# Antibody Fv edits at the surface of a DNA repair methyltransferase

The target was methylated-DNA--[protein]-cysteine S-methyltransferase from the Patescibacteria group, possibly a single domain of it: MTSFQKRVYEVVKKIPRGKVLTYKEIAQKIGSPNSARAVGSALNKNYNSKIPCHRVIRSDGKIGKYNRGSKKKINLLKKEGAF

The starting binder was an antibody Fv: VH: QVQLVQSGAEVKKPGSSVKVSCKASGGSFRYAPSSWVRQAPGQGLEWMGWILPVLRLTNYAQKFQGRVIITADESSNTAYMELNSLKSEDTAVYYCAKKPSIGVTSSSYGDINAIQIWGQGTMVTVSS VL: DIVLTQTPLSLPVSLGDQASISCRSSQSLLNSDGNTYLHWYLQKPGQSPKLLIYKVSNRASGVPDRFSGSGSGTDFTLKISRVEAEDLGVYFCSQNLRSSRYTFGAGTKLELK

The predicted pose of the binder on its target:
Amino acid sequence: MTSFQKRVYEVVKKIPRGKVLTYKEIAQKIGSPNSARAVGSALNKNYNSKIPCHRVIRSDGKIGKYNRGSKKKINLLKKEGAF
Amino acid sequence: QVQLVQSGAEVKKPGSSVKVSCKASGGSFRYAPSSWVRQAPGQGLEWMGWILPVLRLTNYAQKFQGRVIITADESSNTAYMELNSLKSEDTAVYYCAKKPSIGVTSSSYGDINAIQIWGQGTMVTVSS
Amino acid sequence: DIVLTQTPLSLPVSLGDQASISCRSSQSLLNSDGNTYLHWYLQKPGQSPKLLIYKVSNRASGVPDRFSGSGSGTDFTLKISRVEAEDLGVYFCSQNLRSSRYTFGAGTKLELK
């Protein structure tokens, strides 16, 4: 696991239930503001269920591809009281 | 401070449709769920549905499924509620209302997770 | 859908009285995150509803400390320690458990004797 991946996961695991961050916001928080695509790649490689990747969304409002499906992402956020 | 301003009162005939607007200012529109809630004269509050603009995701009360369409226009920070096939029992004040943003910010209202900001209401009267 | 039953539907009071309003849910409002998604609103005559209490017992900003909420699971209570004229109106409980379909209680009208 790279230093970049560790920084991404440390930010993401702190996102509270029912809240979200964008890939851009994570990139900014880890000190690499132009790395939104690399943040997405790091999250797609995650198999640790303690890292809440479903709480990360696109800043352009599209429900882009999610390796576990966009519907599952929405359902998890619903169960967390997001809406 | 977030403010919600709704369109003006309307008088409609049975069988027609109404579309009420709700313009948001002073806060996040796309990350804050918007609800529509109505109140018939002398009656309680009835939730109709919500929309989350960022995902274009909606959820409707079963009673209104098939008759209500809730939409959002991010370019104008405006939510809309359209109710079709109007009947006299649809005479009510229609409120738009918003929960706090689901974006992670320290300046938000914390973990409220409840409808907090309400529009002024729009009276819709359905009569022959 | 989750049904919220309020009692009483009308509560006549004198200014300075303590008031107590009950809300009972058809199922538990406790979520797996440890929060209970029961909220209270006041609608004064001619006004939009206003959030008073969120998640059982948390006062919204600007709400006086004479308002308090309590309860758990399916049974909840709103108390007003000393009713003032500005407190008159209709009180609603509401739930939005798991972002599902929101519901409201029928309302309790707090009015002068």

Binder residues carry the prefix H: (heavy) or L: (light), and target residues carry none. Numbering runs sequentially along each chain rather than by an antibody scheme. All structures and binding effects were computed, not measured.

The site comprised the K14 to T22 stretch with nearby E25, a loop around I57 to I63, and the end of the chain, from helical L77 to F83. Initially, CDR-H3 paired with the backbone of K19 and V20, CDR-H2 covered I57 and F83, and the light chain met R17 and K78 to F83. Each trial edited the best design so far, called the reference, and was compared with it.

## 1. H:V54->I and H:K99->H

With H:V54->I and H:K99->H, the Fv was a better predicted binder and became the reference. In CDR-H2, isoleucine kept valine's contact with I57 while offering an extra methylene to that hydrophobic neighbour. In CDR-H3, the lysine had hydrogen-bonded to the G81 and F83 backbone and lain against F83, whereas histidine made no lasting contact.

The pose shifted, giving H:Y31 a hydrogen bond to E25 but costing H:P33 its packing on F83, L:D33 its packing on R17 and L:S99 its backbone pairing with K78. Neither edit could be credited alone.

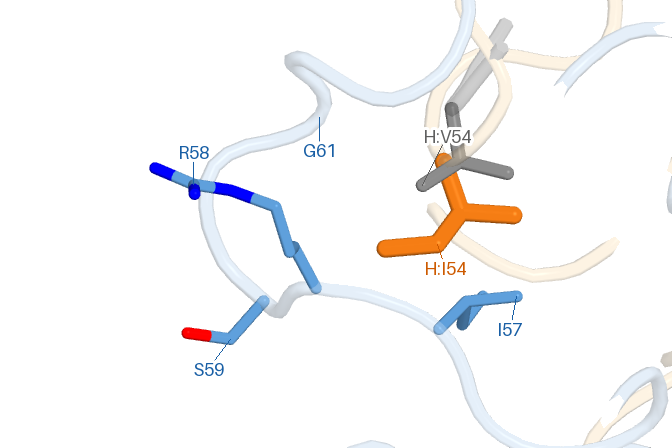
H:V54->I beside I57, R58, S59 and G61, with the old side chain gray, the new one orange and target residues blue. These views use one predicted model apiece and draw its polar contacts as dashes; a bond that most other predictions lack is treated as absent in the text.

## 2. H:R30->S, H:S101->Q and L:N31->F

Combining H:R30->S, H:S101->Q and L:N31->F gave a far poorer predicted binder, which could not be placed reliably on the target. The original residues had all hydrogen-bonded there: H:R30 to the S59 backbone, H:S101 through its own backbone to K19, and L:N31 to the K79 backbone. Serine lacks arginine's reach and phenylalanine has no polar side-chain group, so lost bonds were a plausible cause, though no edit was isolated.

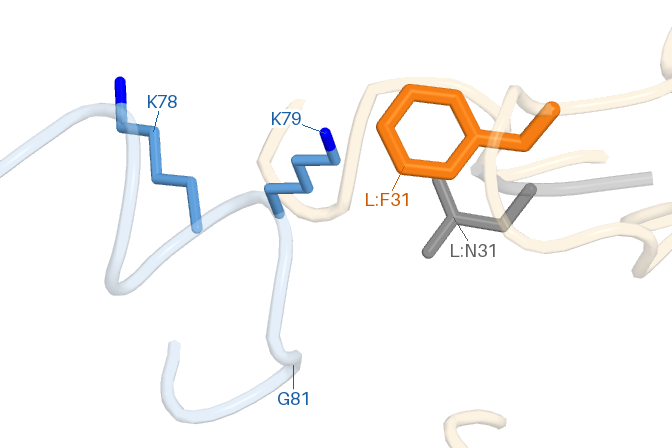
L:N31->F near K78, K79 and G81.

## 3. H:V104->F

The single edit H:V104->F produced a better predicted binder and was carried forward. This CDR-H3 valine had paired with the V20 backbone and packed against L21. Phenylalanine kept both interactions and also reached K14, I15 and P16, while H:I54 gained contact with S59. The ring probably helped by covering nonpolar surface beyond valine's reach without disturbing the main chain.

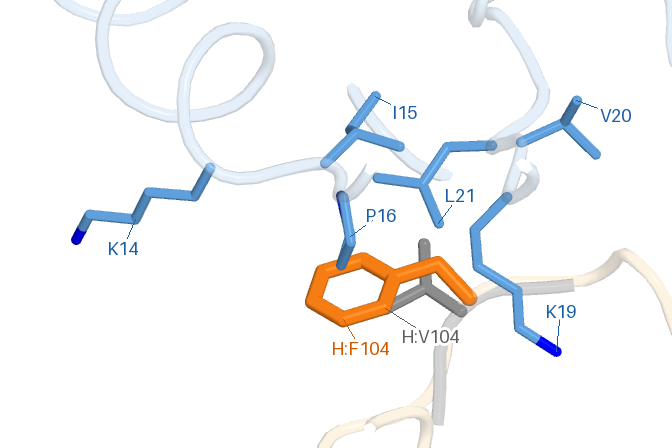
H:V104->F among K14, I15, P16, K19, V20 and L21.

## 4. H:L55->F, H:H99->R and H:G103->T

The variant carrying H:L55->F, H:H99->R and H:G103->T was a comparable predicted binder, and the reference stood. At H:55 in CDR-H2, phenylalanine kept I57 but exchanged F83 for G61. Arginine at H:99 restored the bonds to the G81 and F83 backbone and the packing on F83. Threonine at H:103, like glycine, only grazed K19 and V20.

In the shifted pose, H:Y31 met I57 and H:P33 met F83, but H:I54 left I57 and S59 for G61, and H:S108 left K19. Gains and losses may have cancelled.

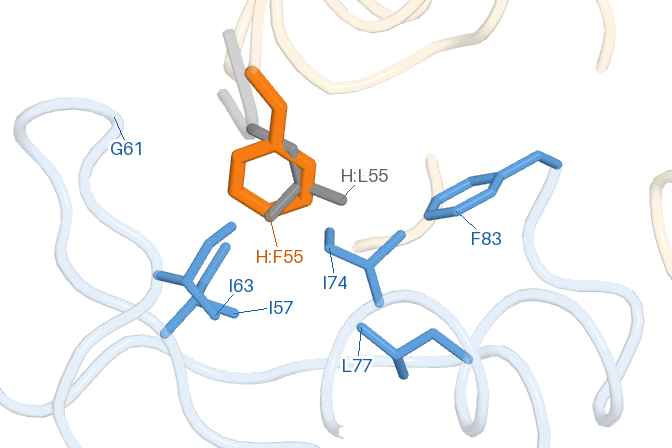
H:L55->F with I57, G61, I63, I74, L77 and F83.

## 5. H:I54->V and L:N31->D

A far poorer predicted binder resulted from H:I54->V with L:N31->D, and it had no dependable pose. The isoleucine had rested on I57 and S59, and the CDR-L1 asparagine had bonded to the K79 backbone. Aspartate cannot donate a side-chain hydrogen bond to a carbonyl as asparagine can. Since the starting design had docked with valine at H:54, suspicion fell somewhat more on the aspartate, without proof.

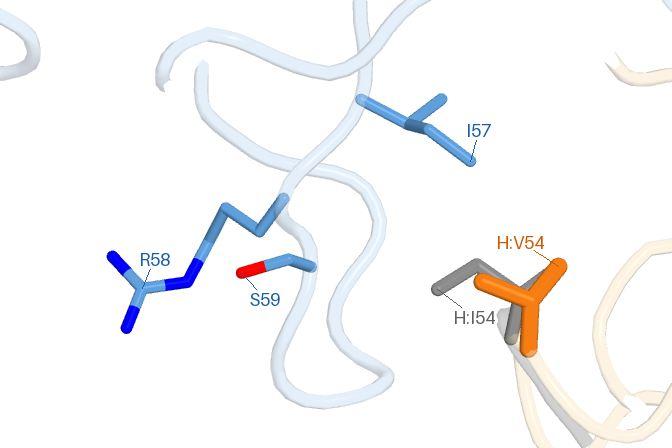
H:I54->V next to I57, R58 and S59.

## 6. H:I54->M

On its own, H:I54->M made the Fv a far poorer predicted binder. Methionine still touched I57 but lost S59, and along the same loop H:L55 lost I57 and H:L57 lost I74. Hydrophobicity alone was evidently insufficient. A beta-branched side chain may have supported CDR-H2 better than a long, flexible one.

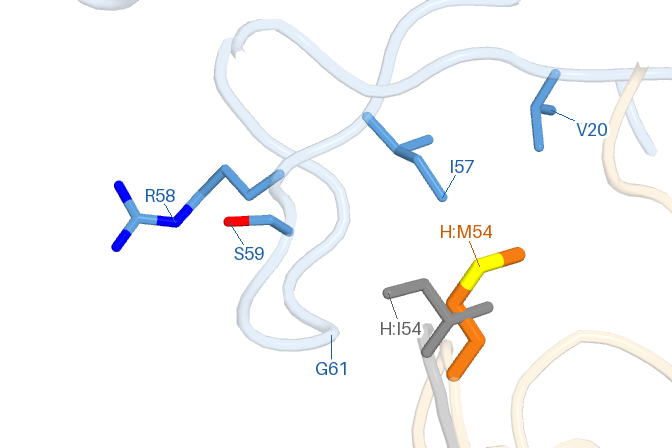
H:I54->M with V20, I57, R58, S59 and G61.

## 7. H:I102->V

Shortening a CDR-H3 side chain by H:I102->V yielded a poorer predicted binder. Valine preserved the backbone pairing with V20 and the packing against V20 and A82, and H:L55 even gained I63. The contacts therefore did not explain the decline, although the smaller residue may have filled the space less completely.

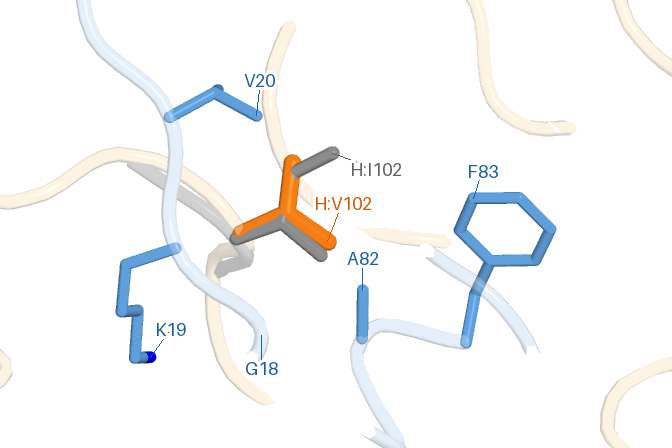
H:I102->V among G18, K19, V20, A82 and F83.

## 8. H:D111->G

After H:D111->G, the Fv was an essentially unchanged predicted binder, and the edit was not kept. The CDR-H3 aspartate had lain against K19 and formed a salt bridge with it, while glycine had no persistent contact. H:I54 also lost S59, H:L57 lost I74 and H:S108 lost K19. The salt bridge apparently contributed little, as is common for charge pairs that compete with water.

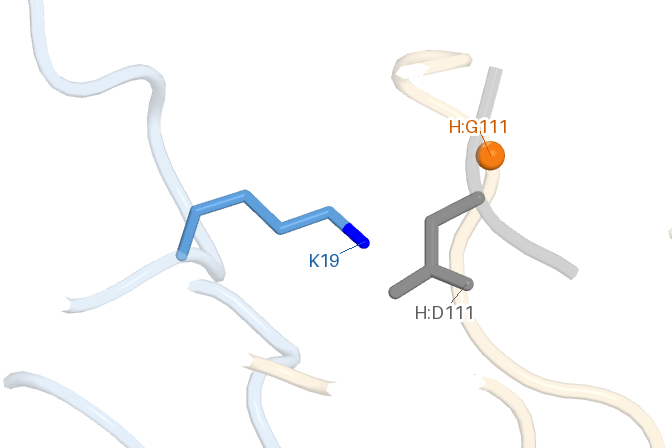
H:D111->G beside K19.

## 9. H:S108->W and H:N113->Y

Together, H:S108->W and H:N113->Y gave a far poorer predicted binder whose position on the target was uncertain. Within CDR-H3, the serine had touched K19 and the asparagine had bonded to the G81 backbone. Large rings in place of these small polar residues could have crowded the interface or reshaped the loop, but their separate effects were unknown.

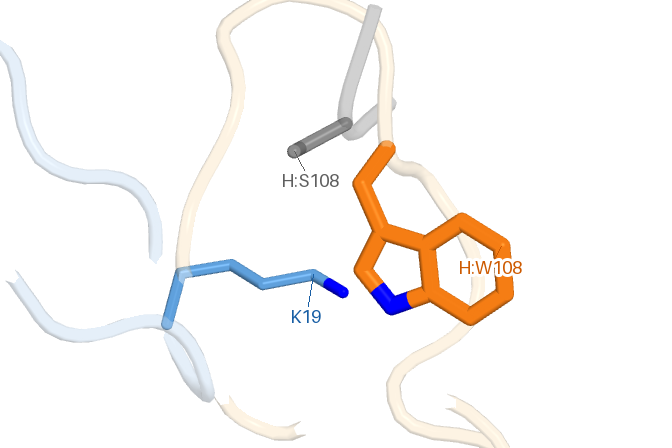
H:S108->W near K19, with the variant overlaid on the reference pose.

## 10. H:L55->V, H:F104->M and L:S99->I

With H:L55->V, H:F104->M and L:S99->I, the design was a much poorer predicted binder and had no trustworthy placement. H:L55 had spanned I57 and F83, H:F104 had covered K14 to P16 and L21, and L:S99 in CDR-L3 had only brushed K78 and F83. A shorter side chain, a lost ring and added bulk near the target's terminus were all possible causes.

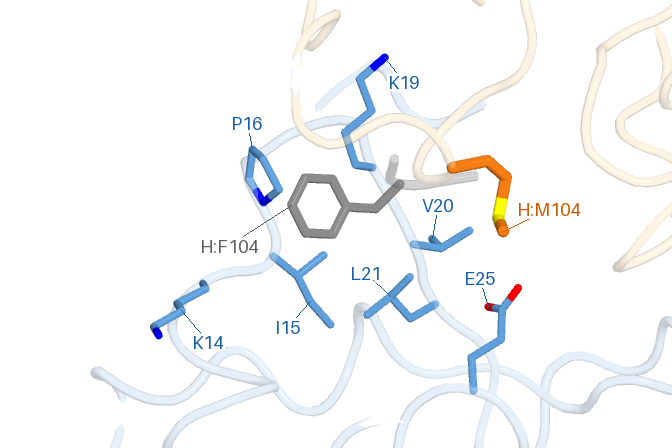
H:F104->M with K14, I15, P16, K19, V20, L21 and E25.

## 11. H:I102->Y

H:I102->Y alone gave a far poorer predicted binder, for which no convincing pose emerged. Isoleucine had packed against V20 and A82 while pairing with the V20 backbone. Tyrosine was probably too large and too polar at its tip for that space. Taken with the valine result, this suggested a close fit around isoleucine.

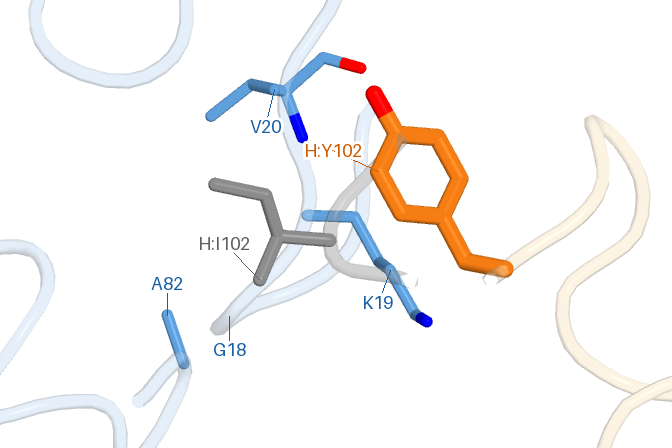
H:I102->Y near G18, K19, V20 and A82, with the variant superimposed on the reference pose.

## 12. H:Y31->K, H:R56->K and H:S108->G

The edits H:Y31->K, H:R56->K and H:S108->G left a similar predicted binder and were not adopted. In CDR-H1, lysine replaced tyrosine's packing on T22 with a salt bridge to E25. In CDR-H2, arginine had bonded to the G61 backbone and touched G61 and K62, but lysine kept only the packing on G61. Glycine at H:108 gave up K19. Either these contacts mattered little or the new salt bridge offset their loss.

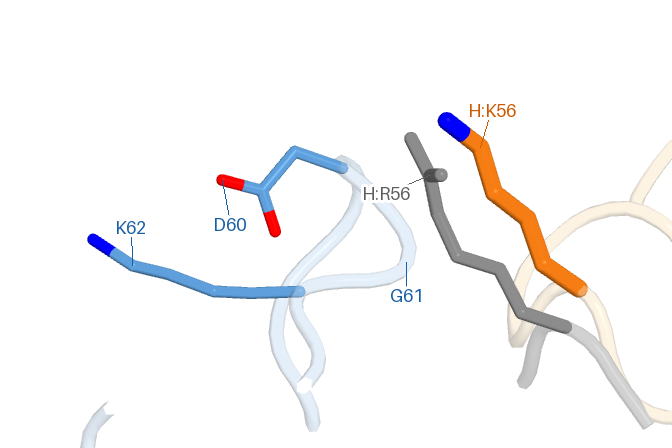
H:R56->K beside D60, G61 and K62.

## 13. H:P33->D, H:L57->Y and L:Y37->F

The Fv bearing H:P33->D, H:L57->Y and L:Y37->F was a far poorer predicted binder, with no reliable docked structure. H:L57 had packed against I74 and F83, while H:P33 had been marginally in touch with F83, and L:Y37 with E80 and G81. A carboxylate near F83 could have been unfavorable, but the larger ring at H:57 or the missing hydroxyl at L:37 might equally have contributed.

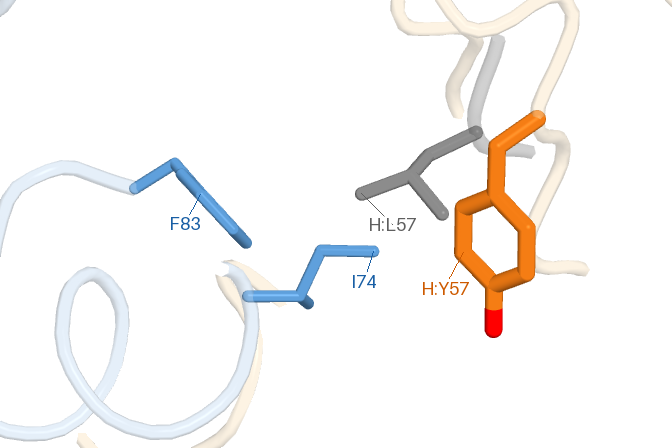
H:L57->Y near I74 and F83, with the variant laid over the reference pose.

## 14. H:L52->E and L:Y37->I

Pairing H:L52->E with L:Y37->I also produced a far poorer predicted binder that could not be positioned with confidence. The CDR-H2 leucine had packed against F83, and the CDR-L1 tyrosine had skirted E80 and G81. Burying glutamate against a phenyl ring would be costly, although the tyrosine change, untested alone, remained a candidate too.

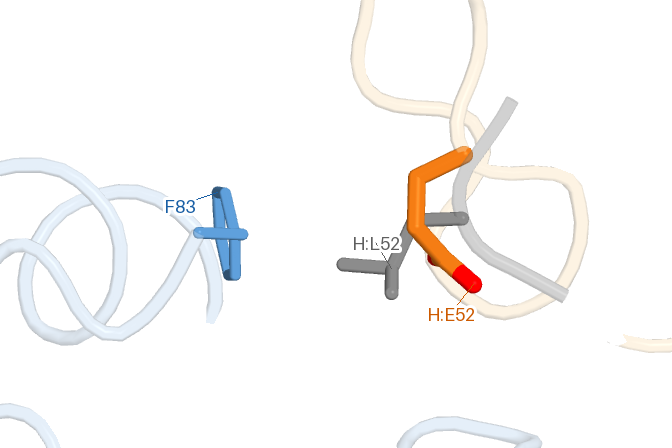
H:L52->E beside F83.

## 15. H:P33->V, H:H99->R and L:D33->Y

With H:P33->V, H:H99->R and L:D33->Y, the Fv was a better predicted binder and became the reference. In CDR-H1, valine packed against F83, which proline had only grazed. Arginine reached the G81 backbone, where histidine had made no stable contact. In CDR-L1, tyrosine turned aspartate's glancing contacts into packing on R17, K79 and E80, plausibly by resting its ring on their aliphatic portions.

H:R56 also bonded to the D60 backbone, and H:S108 left K19. The gain belonged to the set, and arginine at H:99 had earlier appeared in a neutral combination.

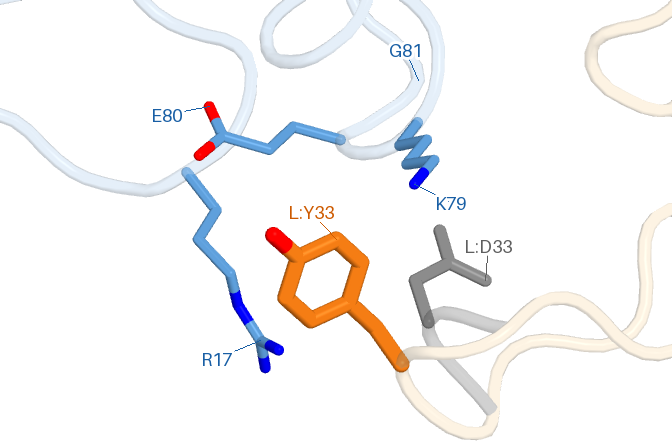
L:D33->Y among R17, K79, E80 and G81.

## 16. H:R56->I

H:R56->I gave neither a better nor a poorer predicted binder, so arginine stayed. Isoleucine kept the packing on G61 and lost the hydrogen bond to the D60 backbone. In line with the earlier lysine variant, neither that bond nor arginine itself appeared essential.

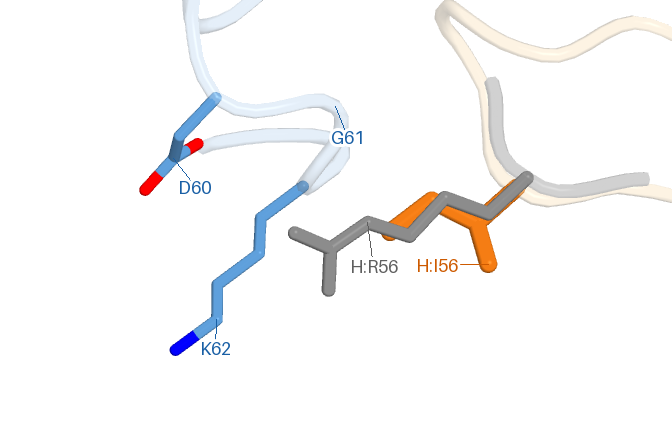
H:R56->I next to D60, G61 and K62.

## 17. H:F104->Y

Adding a hydroxyl through H:F104->Y resulted in a roughly equivalent predicted binder, and phenylalanine was retained. Tyrosine made the same contacts with K14, I15, P16 and L21 and kept the V20 backbone pairing. The shared ring seemed to be the useful feature.

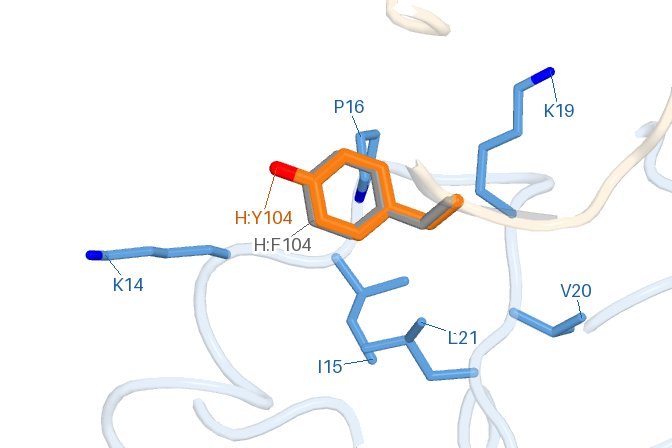
H:F104->Y among K14, I15, P16, K19, V20 and L21.

## The resulting design

The best design came from trial 15: VH: QVQLVQSGAEVKKPGSSVKVSCKASGGSFRYAVSSWVRQAPGQGLEWMGWILPILRLTNYAQKFQGRVIITADESSNTAYMELNSLKSEDTAVYYCAKRPSIGFTSSSYGDINAIQIWGQGTMVTVSS VL: DIVLTQTPLSLPVSLGDQASISCRSSQSLLNSYGNTYLHWYLQKPGQSPKLLIYKVSNRASGVPDRFSGSGSGTDFTLKISRVEAEDLGVYFCSQNLRSSRYTFGAGTKLELK

It differed from the start by H:P33->V, H:V54->I, H:K99->R, H:V104->F and L:D33->Y. It was a far better predicted binder than the starting Fv, although its modelled interface was only moderately confident.

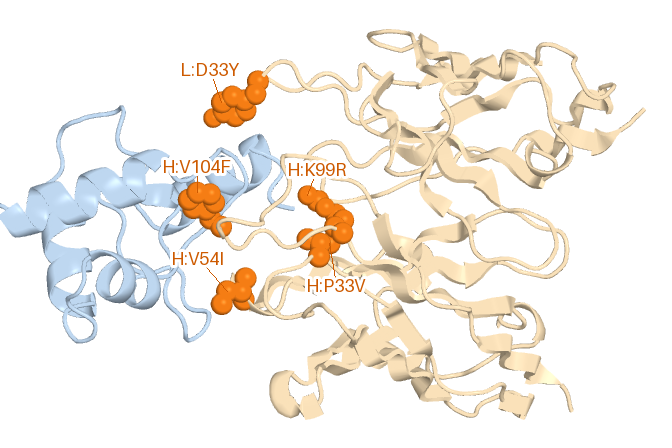
The final complex, with the target pale blue, the binder pale orange and side chains that differ from the start as orange spheres.

## What the predictions favored at this site

The predictions favored a CDR-H3 paired with the V20 backbone through H:102 and H:104, with isoleucine at H:102 against V20 and A82, and phenylalanine or tyrosine at H:104 over K14, I15, P16 and L21. They also favored isoleucine over methionine at H:54, against I57. These preferences rested on single edits.

Evidence from combined edits pointed to a hydrophobic surround for F83, supplied by H:V33, H:W50, H:L52, H:L55 and H:L57. It was also consistent with hydrogen-bond donors for the K79 and G81 backbone (L:N31, H:R99 and H:N113) and an aromatic residue at L:33. The charged contacts at H:56 and H:111 appeared dispensable.

The clearest changes to avoid were methionine at H:54 and valine or tyrosine at H:102. More tentatively, the predictions argued against acidic residues beside F83, loss of the amide at L:31, and bulky rings at H:108 and H:113 together.